A methionine near the tail of the target, just after a pair of prolines, was the landmark of this binding site. It lay in a loop beside a patch of strands bearing greasy side chains, with charged residues at the far edge. The target was the molybdopterin synthase sulfur carrier subunit from a Gammaproteobacteria bacterium, and the binder was a helical miniprotein of 94 residues. Every structure here, and every gain, loss or tie, was estimated by computation rather than measured.

Target sequence: MIKVRYIGMLSTNLEQDEEEVEWNEALSDVAALIDTICEGRAEVWSQSLHQKNLLISVNNSMVKANQLLSDGDEVMLLPPMSGG

Starting binder: SEEEEEEEEQLEEFLPQLEEIVNAILKKAPDEESIESQMKLVKDVLEIYAEQMGLEHSLYSVKKFVVNVVFKKYDLSEEVQELILKNFGVEEEQ

This is the structural model for those sequences.
Amino acid sequence: MIKVRYIGMLSTNLEQDEEEVEWNEALSDVAALIDTICEGRAEVWSQSLHQKNLLISVNNSMVKANQLLSDGDEVMLLPPMSGG
Amino acid sequence: SEEEEEEEEQLEEFLPQLEEIVNAILKKAPDEESIESQMKLVKDVLEIYAEQMGLEHSLYSVKKFVVNVVFKKYDLSEEVQELILKNFGVEEEQ
Repeated sequence: MIKVRYIGMLSTNLEQDEEEVEWNEALSDVAALIDTICEGRAEVWSQSLHQKNLLISVNNSMVKANQLLSDGDEVMLLPPMSGG
Repeated sequence: SEEEEEEEEQLEEFLPQLEEIVNAILKKAPDEESIESQMKLVKDVLEIYAEQMGLEHSLYSVKKFVVNVVFKKYDLSEEVQELILKNFGVEEEQ
């Protein structure tokens, strides 16, 4: 299982603060995980998780969307912050 | 000066948003071992956010604010508090 946490406004907009996603080899990186999460869900999921400058951590380390994933990883998704 | 007043106003808008993010990051594991690990993440996050907001010159104040939020919210031992302060660089080196 991959554990996913949605922080701040992401949690509010998605009406969910976490979930577990079954591990498989198609979840090769964070980008693939996000695409899998958004598949078949309301548009707000893709609008929230594909926004520019989304912050990503894996196992408490800040990473980019091409970070490779392993079974048991913990992924945190944080919204970008802008002035105003 | 006008530049200092603009930066302070922007900081005053930023800090409450940051506090909400920090509280959300820490909500599940406020024990001493997990709080230390999560505070390293919090430091990395606040540095990214300060850069996004153009507040790099206020970074020390941002770090001090976050540390105070955490120390007020959690009953941490003096040893853990010192480790967090050292990691954040908010006290002068000994």

That methionine, M81, was surrounded by the binder's F14, Q17, Y49, Q52 and M53. From binder helix 1, I21 and I25 reached the target's I7, M76, L78 and P79, while K27 and K28 paired with its acidic D17 and E18. From helix 2, L41, V45, I48 and Y49 covered a stretch including the target's L55, S57 and M62.

Each step applied a few mutations to the baseline, meaning the best design up to that point. All mutations were in the binder.

## Step 1: Along helix 2

With L41I and Y49H, computed binding went down sharply. Isoleucine kept the target's N60 and M76 but let go of S57 and M62. Histidine lost touch with target P80 and moved the tyrosine's hydrogen bond from the backbone of P79 to that of M81. Thinner coverage may explain the drop, though neither mutation can be singled out.

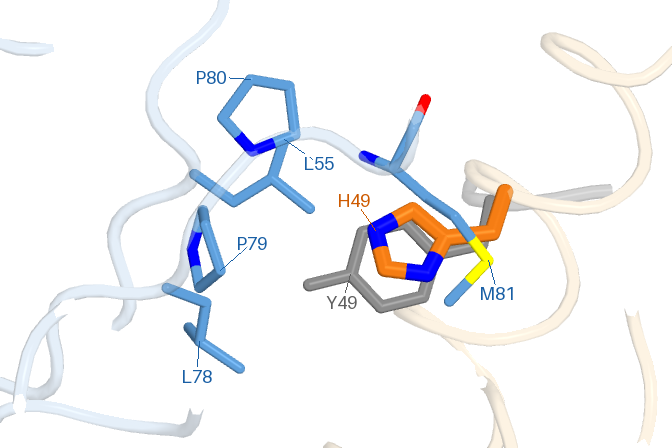
Y49H beside L55 and L78 to M81, with the old side chain in gray, the new one in orange and target residues in blue. These views use one predicted model apiece and draw its polar contacts as dashes; the text goes by what most predictions agree on, which may be fewer bonds.

## Step 2: Moving charges

K28L, Y49E and Q52M together were expected to reduce affinity. Leucine gave up the salt bridge to target E18 and rested against R5, while M52 traded a backbone hydrogen bond for contact with the target's N53, L55 and P80. Glutamate kept the tyrosine's neighbors, but a charge in such greasy surroundings was probably costly.

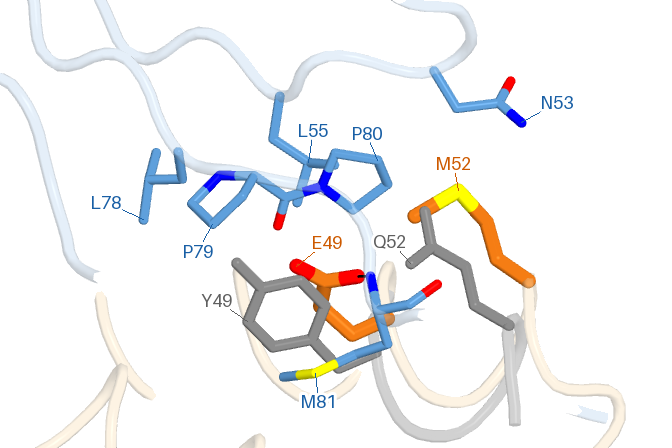
Y49E and Q52M near the target's N53, L55 and L78 to M81.

## Step 3: An arginine at 52

Computed binding held steady after E13V and Q52R. Position 13 stayed off the interface. The arginine gave up glutamine's hydrogen bond to the target's M81 backbone and bonded to the backbones of N53 and P80 instead, apparently an even exchange.

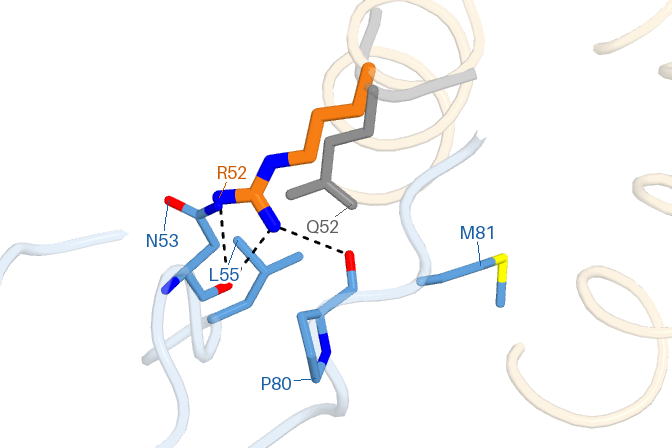
Q52R with the target's N53, L55, P80 and M81.

## Step 4: Conservative swaps

I21V, V45I and M53L left predicted affinity about the same. The shorter V21 only grazed the target, whereas I45 still met its M62 and L78, and L53 added S82 to the contact with M81. Small hydrophobic swaps seemed tolerable, although gains and losses could have canceled.

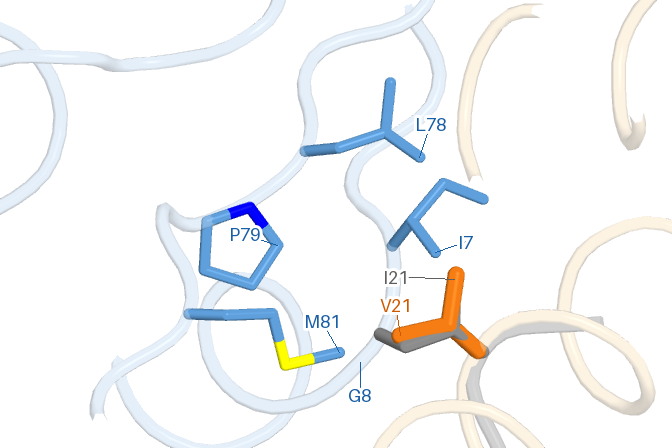
I21V facing the target's I7, G8, L78, P79 and M81.

## Step 5: A ring at 44

The combination of I25L, D44Y and Q52N was expected to reduce affinity greatly. Y44 made new hydrogen bonds to target S57 and the backbones of N60 and S61, but the binder shifted. L25 had no lasting contact where isoleucine had met the target's M76 and L78, and N52 lost the bond to M81. The new bonds evidently did not repay the disturbance.

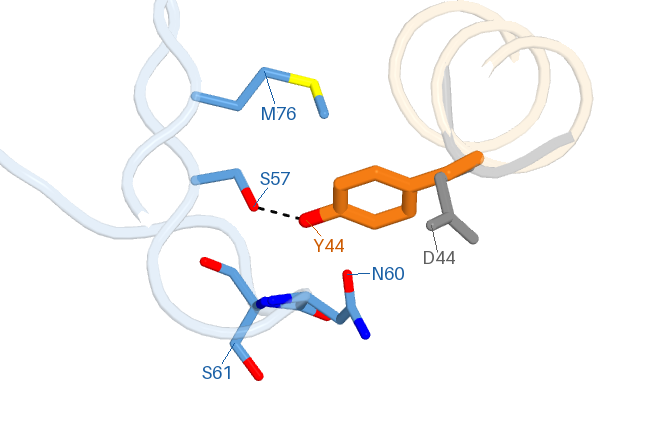
D44Y near the target's S57, N60, S61 and M76, with the old binder laid onto the new pose.

## Step 6: Two charges at the rim

A24D and Q38K made computed binding go up. D24 kept its backbone hydrogen bond to target R5, leaned against I7 and gained a hydrogen bond to the G8 backbone. Where glutamine had hardly reached the target, K38 formed a salt bridge with E74 and a hydrogen bond to N60, despite sitting near the positive R5.

Both residues found polar partners, so either or both could have helped. This design became the baseline.

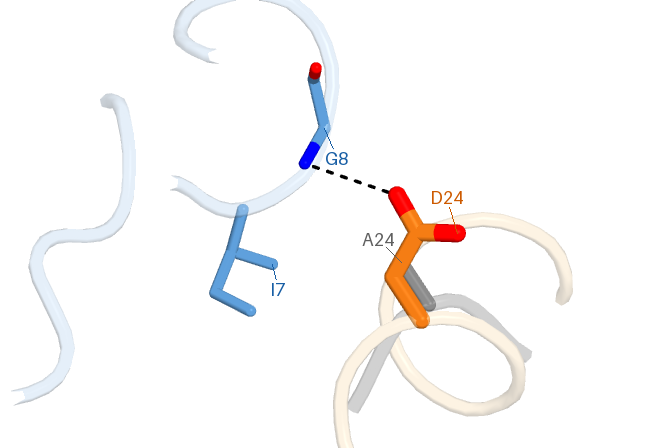
A24D next to the target's I7 and G8.

## Step 7: Relocating an aromatic

Computed binding went down steeply with Q17V, V45F and Y49M. F45 added contact with target L55, but M49 held only M81, losing L55, P80 and the hydrogen bond to P79. V17 drew back from M81, and the binder's I21 slipped off the target's I7 and P79. A ring at 45 appeared to be no substitute for one at 49.

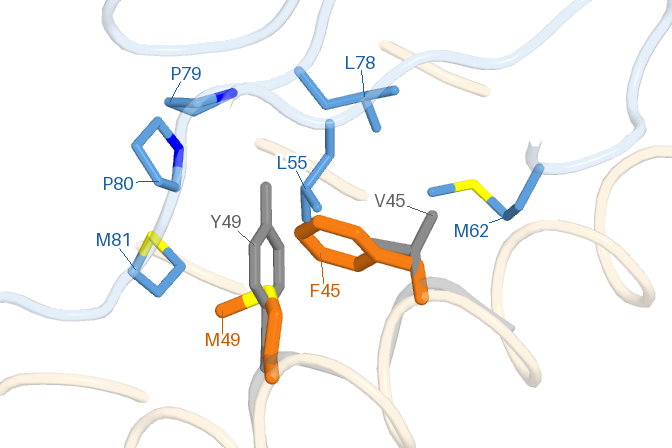
Y49M and V45F among the target's L55, M62 and L78 to M81.

## Step 8: The center of the patch

L41F with V45Q was expected to reduce affinity severely. No reliable binding arrangement emerged, so there were no new contacts to read. Extra bulk at 41 and a polar amide near the target's L78 were both plausible culprits.

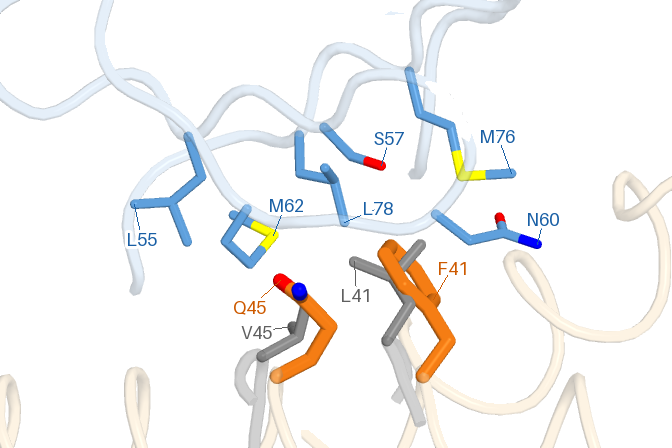
L41F and V45Q with the target's L55, S57, N60, M62, M76 and L78.

## Step 9: Redistributing bulk

After I21L, I48F and Y49A, computed binding went far down. Alanine kept only target M81 from the tyrosine's partners, L21 exchanged P79 for M81, and F48 lost M62. The binder's L41 and V45 also shed hydrophobic contacts, suggesting that the central patch had loosened as a whole.

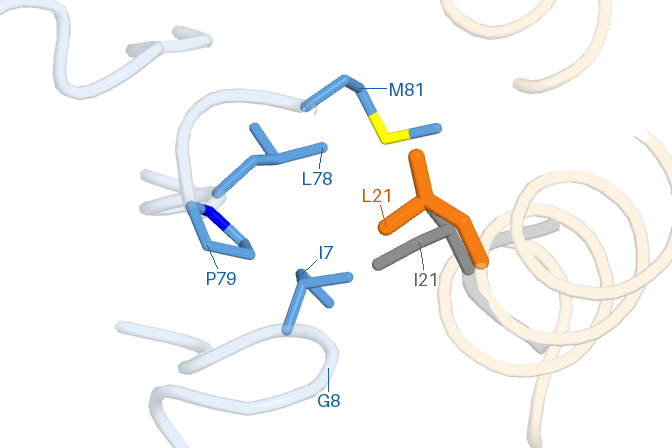
I21L beside the target's I7, G8, L78, P79 and M81.

## Step 10: A tryptophan at 28

K28W, A50I and Y60R were expected to enhance affinity. The lysine's salt bridges to target D17 and E18 disappeared, but tryptophan lay against both residues and also R5 and M76. Its broad ring could cover the carbon stretches of charged side chains, which perhaps outweighed the loss of those bridges and of the backbone hydrogen bonds to R5.

I50 and R60 had no stable target contacts, making W28 the likeliest contributor, though it was not tested alone. All three entered the baseline alongside D24 and K38.

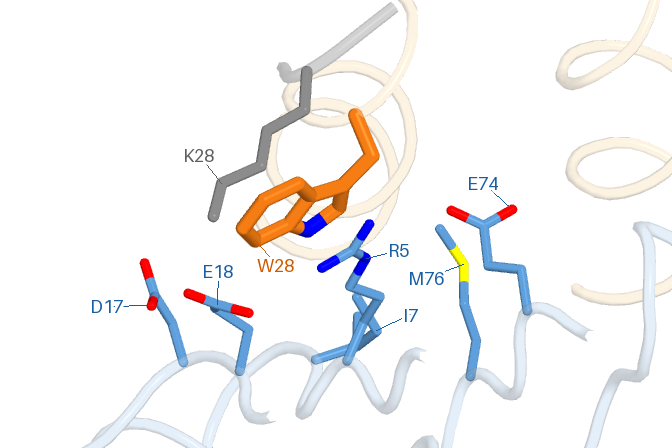
K28W among the target's R5, I7, D17, E18, E74 and M76.

## Step 11: An acid at 28

Computed binding went down with W28D, L46V and F71Y. Aspartate removed the ring's coverage and put a negative charge near target E18, a likely source of repulsion. The binder's K38 also lost its salt bridge to target E74. Positions 46 and 71 remained outside the interface.

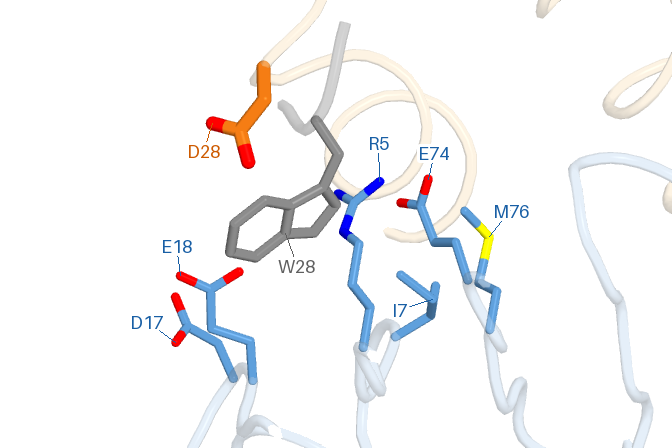
W28D with the target's R5, I7, D17, E18, E74 and M76.

## Step 12: Helices 1, 3 and 4

E2L, K64E and E78G produced no clear change in predicted affinity. None of these positions held on to the target before or after, which fitted their tolerance of quite different chemistry.

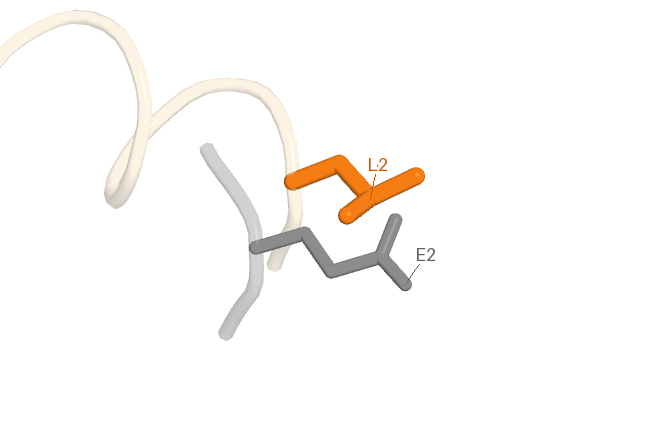
E2L, with no target residue close enough to draw.

## Step 13: A helix and a loop

The pair E32D and D75P was expected to reduce affinity. Neither position engaged the target, so contacts did not explain this result. Proline restricts a backbone and aspartate suits helices less than glutamate does, making an effect on the binder's own fold one possibility.

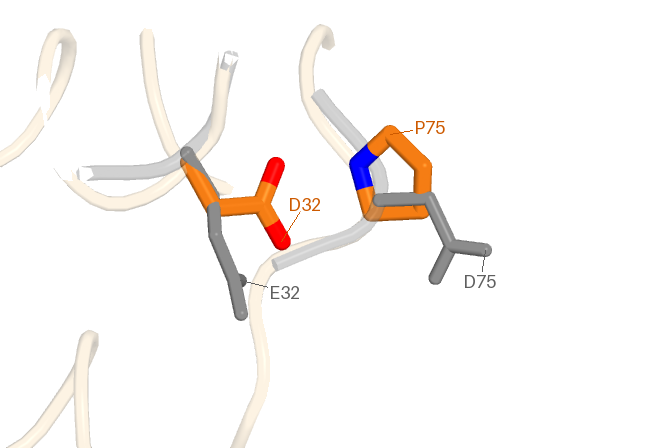
E32D and D75P, with no target residue near enough to be shown.

## Step 14: Both ends of helix 2

With K38S, Q52W and M53W, computed binding went down. Serine was too short to keep the salt bridge to target E74 or the hydrogen bond to N60. The tryptophans spread over the target's N53, L55 and tail, but position 52 lost its hydrogen bond and the binder's Y49 lost target P80. Added bulk apparently could not make up the difference.

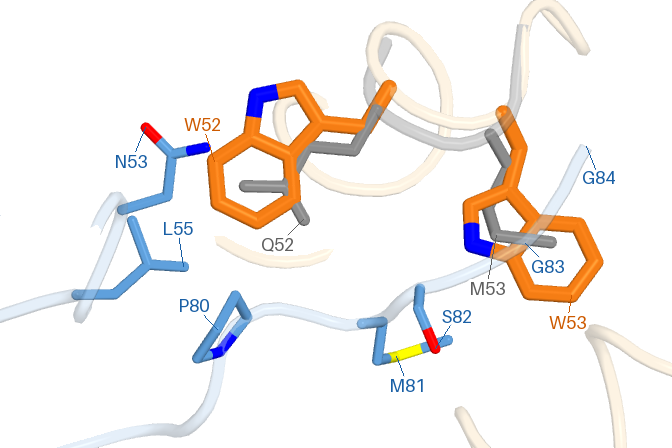
Q52W and M53W near the target's N53, L55 and P80 to G84.

## Step 15: Positions 22 and 28

V22A plus W28D was expected to reduce affinity. Position 22 was off the interface, and this time D28 made no persistent contact either. Backbone hydrogen bonds to target R5 returned without rescuing the design. Read with step 11, this suggested that losing the ring mattered even without close repulsion.

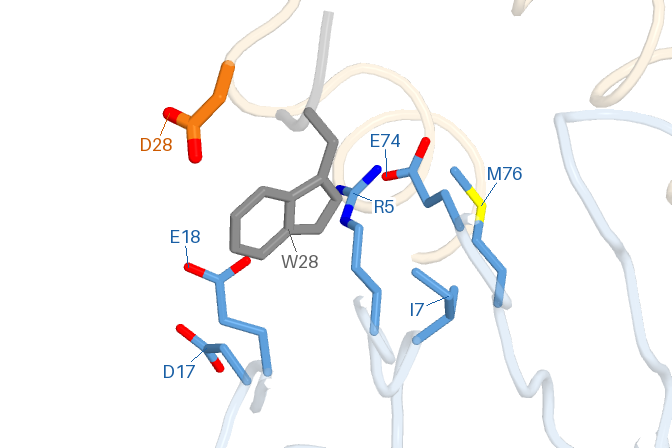
W28D and the target's R5, I7, D17, E18, E74 and M76.

## Step 16: Three turns of helix 2

Computed binding went down heavily after L41M, I48R and Y49F. M41 traded target M62 for M76 and L78, while R48 left M62 and only brushed L55. F49 preserved the ring's contacts but had no hydroxyl to bond to the target's P79 backbone. That missing bond, or the charge beside a greasy surface, may have been responsible.

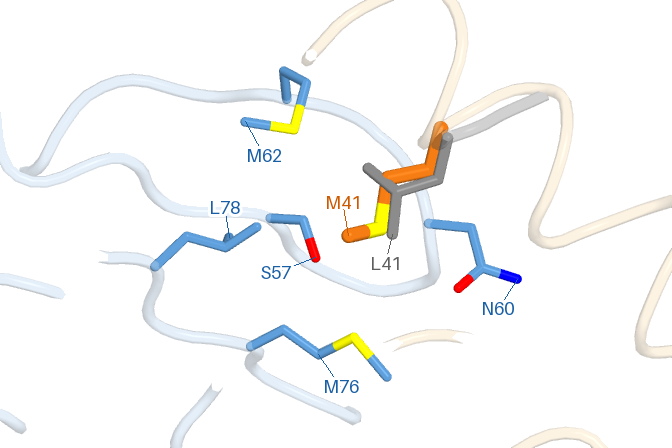
L41M against the target's S57, N60, M62, M76 and L78.

## Step 17: Across both helices

I25Y and L41Q were expected to reduce affinity by a wide margin. Y25 kept the target's M76 and L78 but lost I7, and Q41 retained only N60. The binder's K38 lost its polar links too. Larger and more polar side chains probably fitted this hydrophobic center poorly.

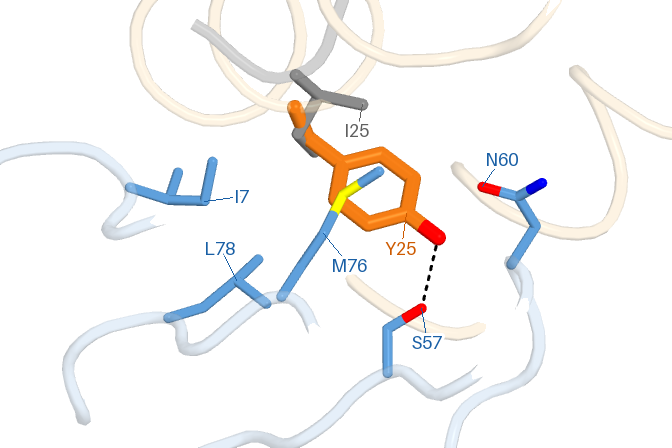
I25Y near the target's I7, S57, N60, M76 and L78.

## Step 18: Trimming position 48

Predicted affinity was essentially unchanged by E13A, K40R and I48A. Positions 13 and 40 stayed clear of the target, and A48 still touched its L55 while giving up M62. The full isoleucine therefore seemed dispensable.

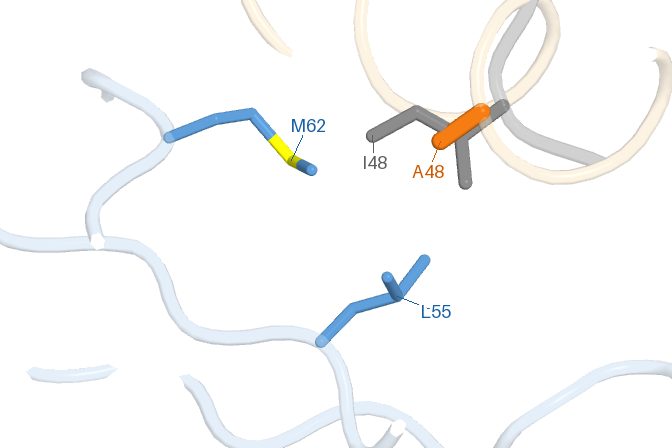
I48A beside the target's L55 and M62.

## Step 19: Positions 17 and 41

Q17Y and L41V left computed binding roughly level. Y17 stayed against target M81. V41 kept only N60, but the binder's D44 picked up target M62, perhaps compensating. Since valine was tolerated here, reduced contact at 41 was unlikely to be the whole explanation for steps 1 and 17.

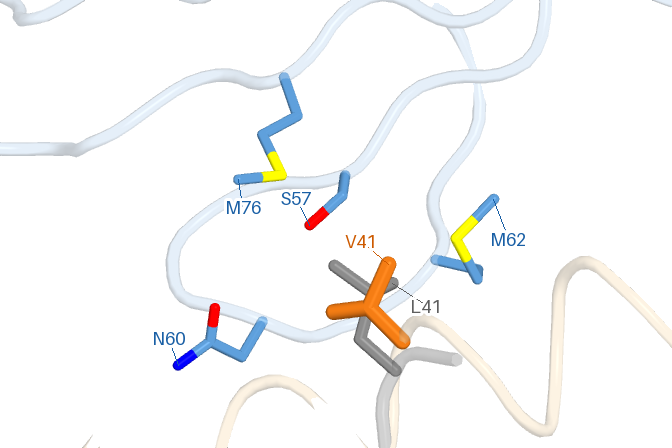
L41V with the target's S57, N60, M62 and M76.

## What the target wants

The best design overall came from step 10 and carried A24D, K28W, Q38K, A50I and Y60R. It had a confidently modelled interface and was expected to enhance affinity over the starting binder.

Final binder: SEEEEEEEEQLEEFLPQLEEIVNDILKWAPDEESIESKMKLVKDVLEIYIEQMGLEHSLRSVKKFVVNVVFKKYDLSEEVQELILKNFGVEEEQ

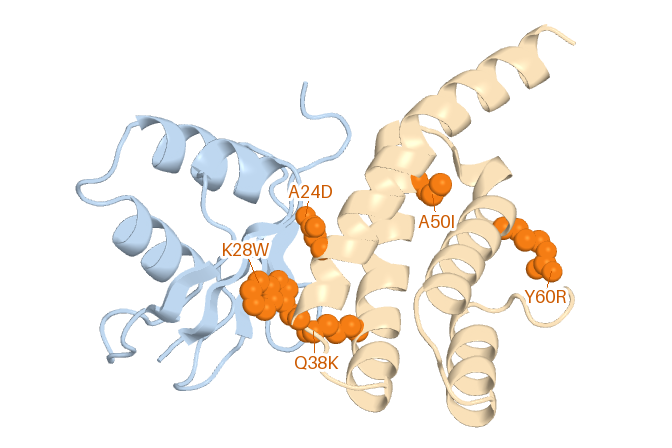
The final complex, with the target in pale blue, the binder in pale orange and side chains that differ from the start as orange spheres.

Because mutations came in groups, individual preferences remained inferences. The predictions favored a hydrophobic center of moderate side chains, with binder I21, I25, L41 and V45 covering the target's I7, M62, M76, L78 and P79. They also favored tyrosine at 49, its ring against target L55, P80 and M81 and its hydroxyl available to the P79 backbone. Every design that replaced it lost ground.

At the rim, the favored residues were an aspartate at 24 near the target's G8 backbone, a lysine at 38 reaching E74 and N60, and a tryptophan at 28 across R5, D17, E18 and M76. There was some freedom around target M81, where the binder tolerated Y17, R52 or L53, and position 48 could shrink to alanine.

The predictions argued against an acid at 28, a charge at 48 or 49, and aromatic or polar replacements at 25, 41 and 45. They favored keeping the central fit intact and adding well-matched contacts around its edge.